The site on this PAC domain-containing protein from Eubacteriales posed a mixed chemical problem. Isoleucine, leucine and valine side chains lay among lysines and acidic residues, beside a loop with accessible backbone. A binder had to cover the nonpolar surface while accommodating the polar groups around it.

Target sequence: MDKPIHPKLLSIIPIAKAVAETFGSNCEVVIHDFRNMENSIVAIFNGHVTGRTIETQMSEPILSKINKHQEGHDVYNYTGKSTLGRELKSTTTFMKDDDGEIVGCMCINFDITDLLSARNVMNELCKVDEKEIEVIGEINKVNDVLYDIVEGTIHKFGRPVIYLTKDEKVSIVKDLEEKGVFLIKGAIDYVANSLQVSRYTIYNYLDGIREGK

Starting minibinder, 72 residues: SSSSGRDEAGEELLRVLRRNISKDVPEIRGPKRQEFADEFARIQAKYADDDEQLALHLAKLFVRMERRLARQ

Folding the sequences together gives this model.
Amino acid sequence: MDKPIHPKLLSIIPIAKAVAETFGSNCEVVIHDFRNMENSIVAIFNGHVTGRTIETQMSEPILSKINKHQEGHDVYNYTGKSTLGRELKSTTTFMKDDDGEIVGCMCINFDITDLLSARNVMNELCKVDEKEIEVIGEINKVNDVLYDIVEGTIHKFGRPVIYLTKDEKVSIVKDLEEKGVFLIKGAIDYVANSLQVSRYTIYNYLDGIREGK
Amino acid sequence: SSSSGRDEAGEELLRVLRRNISKDVPEIRGPKRQEFADEFARIQAKYADDDEQLALHLAKLFVRMERRLARQ
Repeated sequence: MDKPIHPKLLSIIPIAKAVAETFGSNCEVVIHDFRNMENSIVAIFNGHVTGRTIETQMSEPILSKINKHQEGHDVYNYTGKSTLGRELKSTTTFMKDDDGEIVGCMCINFDITDLLSARNVMNELCKVDEKEIEVIGEINKVNDVLYDIVEGTIHKFGRPVIYLTKDEKVSIVKDLEEKGVFLIKGAIDYVANSLQVSRYTIYNYLDGIREGK
Repeated sequence: SSSSGRDEAGEELLRVLRRNISKDVPEIRGPKRQEFADEFARIQAKYADDDEQLALHLAKLFVRMERRLARQ
């Protein structure tokens, strides 16, 4: 008959369940009790991720995990693969008794395989033709060419303008000032519109930049 | 935007474009570095007598260099 679950581990089982329920069926959470190394799993949620249950434990991981984390230091978001070849993002947190001795661990095994596939689909759909430089050759006015720099500088942040912070907008204005954009008639209004701020906000940013920092 | 005001702004723009291109050339990696350096020299020689065309072609070169740097 198995021993009762260690009190330090028992108290975290509801938390492990909450994590698994919150992040969904791809989030396996396992509680190991090191007092029974051959059958260490005392709680498991979403065990299908690694193909484990309390009754059908596959065990190499407890000794490997101890050796891997020699001083019992927690390891977050490390890579792994399931036996079925699924890509895992994993975390191991060690539980200690009042004397500082490791009594077990909580392992989170998050199957990110479908997320990686979705990311690849999004990257493919967002891909643009890199030959926009050739279109620049048809531009006949210096103003239109330098406005391309404005859009390029904003685009480097990889986020819509609505999500840019004030510090990011100040950084953009500083870069544009150094590139000579504000020497162009109408540039203040163009940049203000592109950053979705007032003309007076651009002047305030420029004053701060020109006065030292 | 009088002619005298345009001349002063135009001269400053050329100065800024030359400065920025000169700063960017060493940052270009690979064989494109020399290609951009050669183009910079060619543009300045070709349009030496036409400040408006000089500014236009330097601006085009600068944009191409900035896009290259963003991809490195």

All structures and outcomes below came from computational prediction rather than measurement, and real binding may differ.

The starting binder used two helices. On helix 1, E12, L13 and V16 gathered around target L183, while R19 and N20 hydrogen-bonded to the backbone of target E178. On helix 3, L56, A59, F62 and V63 covered a strip including target V142, V145, L146 and I149. Binder K60 bonded to the target's loop backbone, and E66 and R67 formed salt bridges with target K179 and D148, respectively. Each trial made replacements in the reference, meaning the best binder so far.

Trial 1, A9K+E27R+A70D, ranked higher than the starting design. On helix 3, A70 had lacked a steady partner, whereas D70 formed a salt bridge with target K156. On helix 1, K9 only grazed target L183, and position 27 had no stable contact in either form. The added charge pair was a plausible contributor, although it was not tested alone. All three replacements were carried forward.

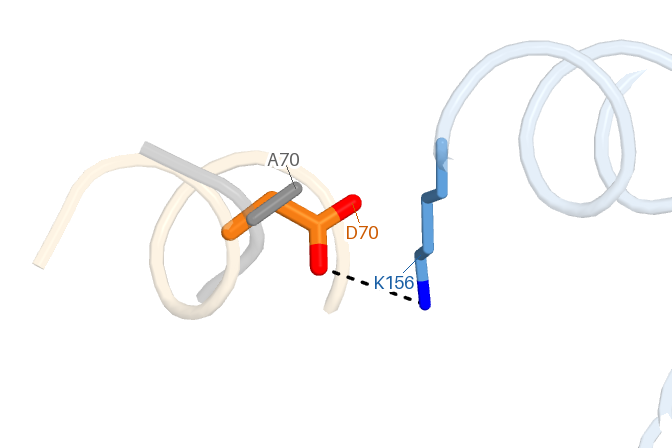
A70D beside target K156, with the old side chain in gray, the new one in orange and the target residue in blue. Here and below, any dashes link polar atoms that lie close in one sampled model; some don't hold up in repeat predictions, and the text doesn't count them.

In trial 2, G10L+D24L was expected to enhance affinity and became the reference. Neither helix 1 position engaged the target steadily before or after. Elsewhere, binder E66 gained a salt bridge to target K156, while V63 lost contact with target I136 and R67 lost a hydrogen bond to the backbone of target E132. Leucine favors helices more than glycine or aspartate does, so the fold may have benefited, but direct contacts did not explain the result.

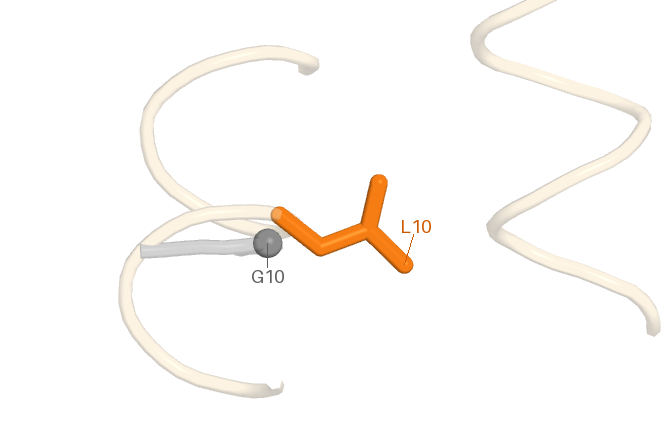
G10L, with no target residue near enough to be drawn.

Trial 3 introduced L56Q+F62D and ranked far lower. In the reference, L56 had rested against target N140, K141 and V142, and F62 against target I149 and K179. The variant could not be placed reliably on the target. Both replacements made the nonpolar face of helix 3 more polar, probably raising the cost of shedding water there. Neither was kept.

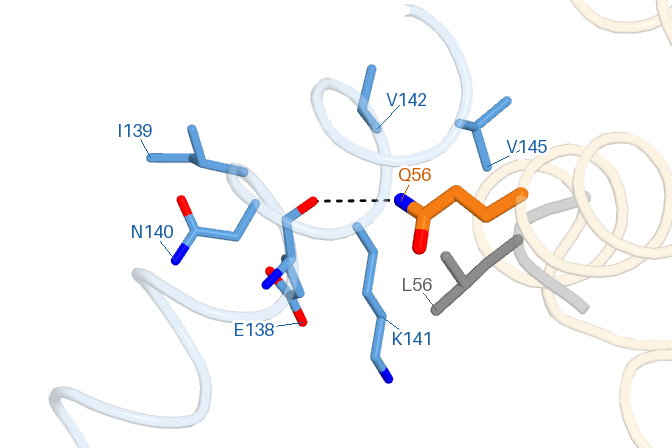
L56Q with target residues E138 through V142 and V145.

N20Y+K60V, in trial 4, was expected to reduce affinity sharply and was discarded. N20 on helix 1 had hydrogen-bonded to the backbone of target E178. K60 on helix 3 had done the same with target G137 and I139, while lying against I139 and V145. No dependable binding geometry emerged for the variant. Valine's side chain cannot donate a hydrogen bond, and tyrosine holds its donor much farther out than asparagine, so either could have disrupted these backbone attachments.

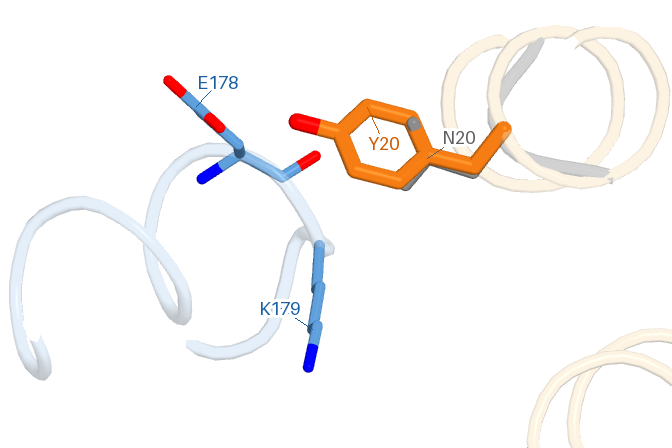
N20Y near target E178 and K179, with the variant overlaid on the earlier design's pose.

Trial 5, A55V+V63Y, ranked far lower, leaving the reference unchanged. On helix 3, A55 had only skimmed target V142, while V63 had sat against target I149. The new complex was too uncertain to read contacts from. A tyrosine ring may have been too large for a space that suited valine, though the added branching at position 55 could also have mattered.

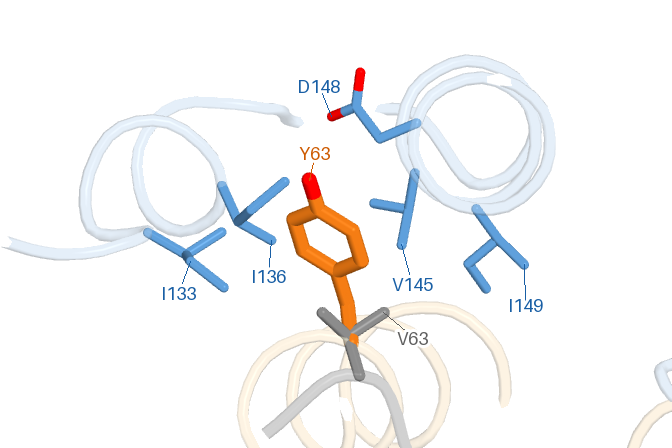
V63Y among target I133, I136, V145, D148 and I149.

With L13V+L56N, trial 6 was expected to reduce affinity greatly. L13 had reached from helix 1 to target L146, G180 and L183, and L56 had covered target N140 through V142. The variant had no convincing placement and was set aside. Valine shortened one leucine and asparagine made the other site polar, which suggested poorer nonpolar coverage from both helices.

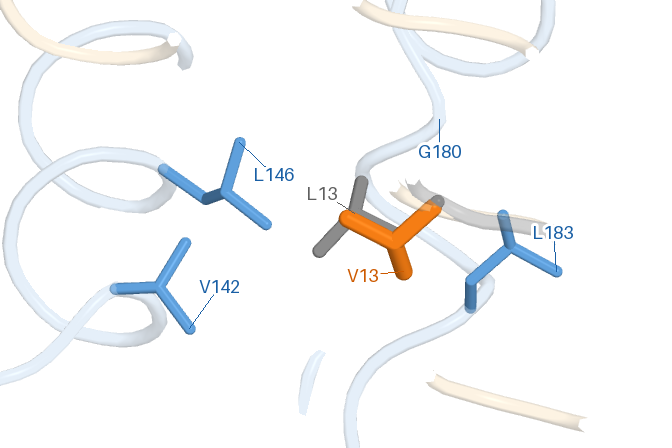
L13V overlaid on the earlier design's pose, near target V142, L146, G180 and L183.

Trial 7 combined L14A+V16I and ranked higher. On helix 1, V16 had contacted target K179, and the longer I16 reached target G180 as well. Position 14 made no steady target contact as either residue. Binder R64 also gained contact with target I136, while R19 lost its bond to the target E178 backbone and D70 its salt bridge to target K156. Isoleucine's extra carbon may have improved the fit, but its effect was not separated from that of L14A. Both entered the reference.

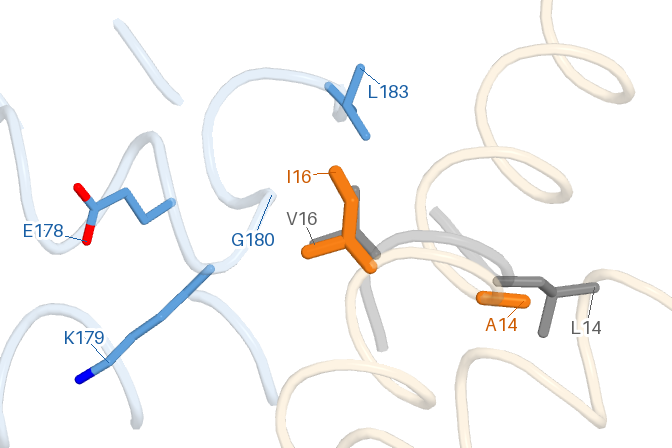
V16I+L14A with target E178, K179, G180 and L183.

Trial 8, E12L+I16Y+L56Y, ranked far lower than this new reference and was dropped. Binder E12 had leaned on target L183, I16 on target K179 and G180, and L56 on target N140 through V142. The variant's position on the target was unresolved. Two bulky rings in place of aliphatic side chains may have crowded the interface, with an unknown contribution from E12L.

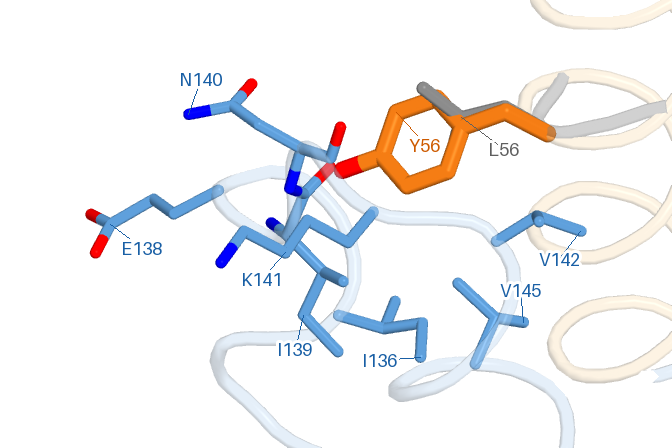
L56Y overlaid on the earlier design's pose, beside target I136, E138 through V142, and V145.

I16V+D70E, in trial 9, was expected to leave affinity about unchanged. V16 retained contact with target K179 but gave up G180. Meanwhile, E70 formed a salt bridge with target K156, which the shorter D70 had only brushed in the reference. The two effects may have cancelled, or both may have been small. The reference kept I16 and D70.

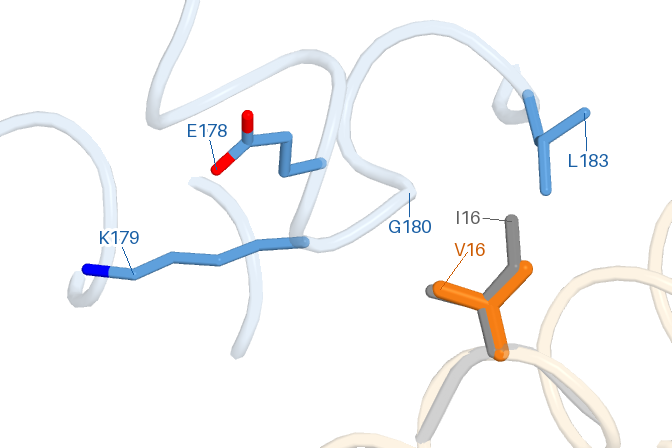
I16V near target E178, K179, G180 and L183, with the old binder overlaid on the new pose.

Trial 10 tested R19H+F62W, which ranked far lower and was not retained. R19 had been in marginal contact with target E178, and H19 had no steady partner. W62 still met target I149 and K179, as F62 had. However, binder E66 lost its salt bridge to target K179, and R64 lost contact with target I136. The larger indole may have disturbed the arrangement around that lysine, although a cost from histidine could not be excluded.

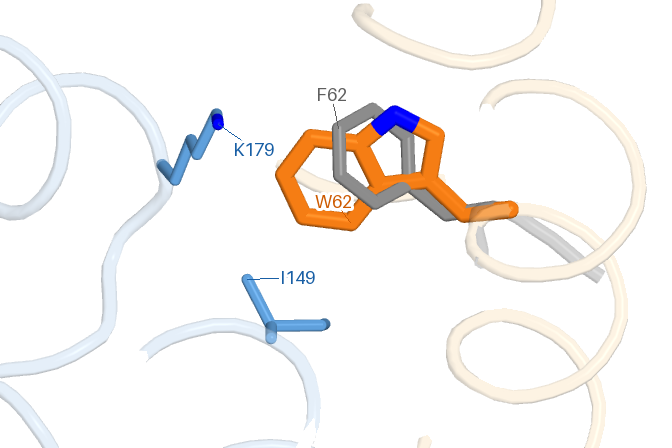
F62W beside target I149 and K179.

In trial 11, R64F+E66Y was expected to reduce affinity substantially. On helix 3, F64 touched target I133 as well as I136, the partner of R64. Y66 lay against target K156 and hydrogen-bonded to K179, where E66 had formed salt bridges with both. The added nonpolar contact apparently did not make up for removing a negative charge between two lysines, though losing the arginine may have had its own cost. The reference stood.

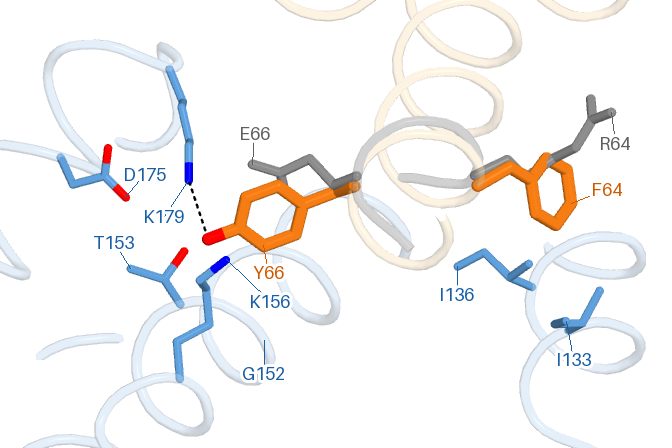
R64F+E66Y with target residues including I133, I136, K156 and K179.

Trial 12, K9I+F62Q, also ranked far lower and was rejected. I9 made fuller contact with target L183 than K9 had, but Q62 scarcely reached target I149 and K179. Binder R64 lost contact with target I136, and E66 lost its salt bridge to target K156. Together with the aspartate and tryptophan variants, this suggested that position 62 depended on both the size and the nonpolar character of phenylalanine, although none of those replacements was made alone.

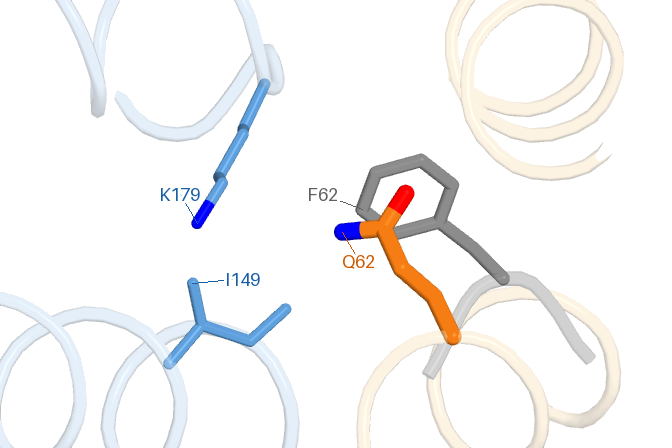
F62Q beside target I149 and K179.

The pair K9M+L13D, in trial 13, was expected to reduce affinity severely. K9 had been peripheral to target L183, whereas L13 had nestled among target L146, G180, L183 and I184. No trustworthy complex was obtained, and neither replacement was kept. The likeliest explanation was the cost of burying a carboxylate in this nonpolar patch.

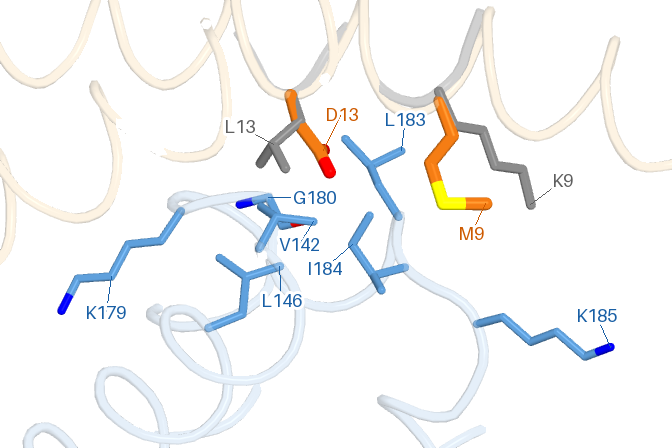
K9M+L13D overlaid on the earlier design's pose, with target residues including L146, G180, L183 and I184.

Trial 14 made L10V+E12D and ranked lower, so the reference was retained. L10 had lightly touched target V142 and I184, while V10 had no steady contact. D12 only grazed target L183, against which E12 had rested. Binder L13 also lost target L183, and R64 lost target I136. Although both replacements preserved chemical character, shorter side chains with weaker helix preference may have loosened the seating of helix 1.

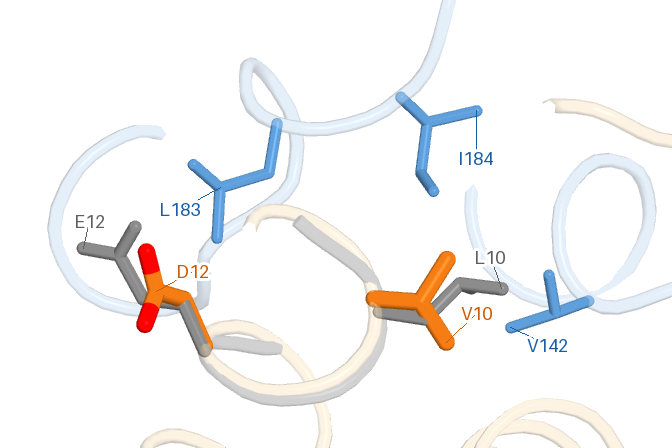
L10V+E12D with target V142, L183 and I184.

For trial 15, E66G+R67M ranked far lower and was discarded. E66 had paired with target K156 and K179. R67 had paired with target D148, and had both contacted target I133 and hydrogen-bonded to its backbone. The variant gave no reliable binding arrangement. Neither new residue could form salt bridges, which probably mattered, and glycine may also have destabilized helix 3.

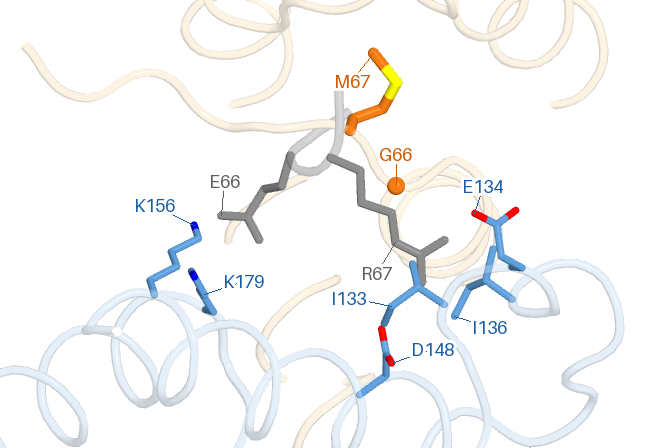
E66G+R67M overlaid on the earlier design's pose, with target residues including I133, D148, K156 and K179.

Trial 16, L13F+I16T, was expected to reduce affinity and was not adopted. F13 kept target G180, L183 and I184 but exchanged L146 for V142. T16 kept target K179 and lost G180, while binder V63 gained contact with target D148. The patch seemed to accommodate a ring, but its different shape, the smaller and more polar threonine, or both may have worsened the fit.

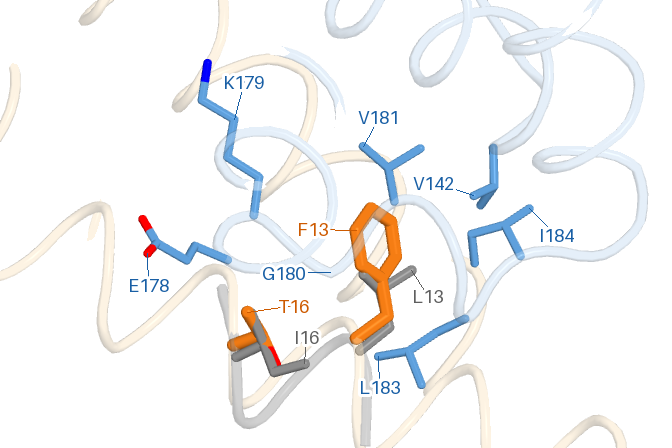
L13F+I16T with target residues including V142, K179, G180, L183 and I184.

The best design overall was the reference established in trial 7. It carried A9K+G10L+L14A+V16I+D24L+E27R+A70D, ranked far higher than the start and had a confidently predicted interface.

Final sequence: SSSSGRDEKLEELARILRRNISKLVPRIRGPKRQEFADEFARIQAKYADDDEQLALHLAKLFVRMERRLDRQ

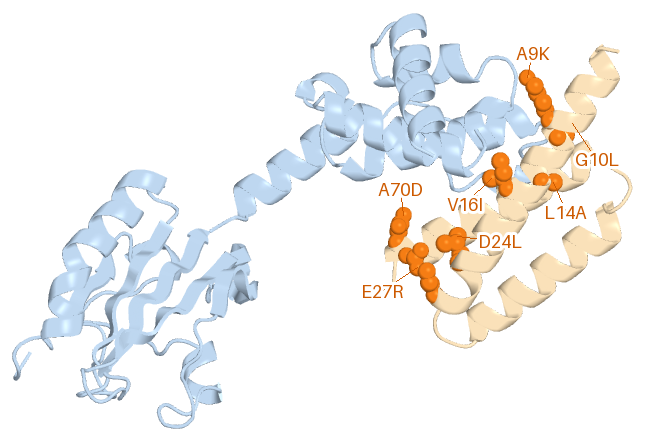
The whole final complex, with the target in pale blue, the binder in pale orange and the side chains that differ from the start as orange spheres.

The predictions favored a binder with a closely fitted nonpolar center. On helix 1, this meant leucine at 13 for the patch around target L146, L183 and I184, and isoleucine or valine at 16 beside target K179, with E12 lying along target L183. On helix 3, it meant leucine at 56 against target N140 through V142, compact A59 and V63 over target V145 and I149, and phenylalanine at 62 between target I149 and K179.

Around that center, the favored designs kept hydrogen-bond donors for the target backbone at N20 and K60, an acid at 66 for target K156 and K179, and arginine at 67 for target D148. Because replacements always came in groups, these individual preferences remained inferences. Predicted gains came with peripheral or conservative changes that left the center intact. The predictions argued against polar residues at 13, 56 or 62, larger aromatic side chains at 16, 56, 62 or 63, and removal of the backbone donors or the charges at 66 and 67.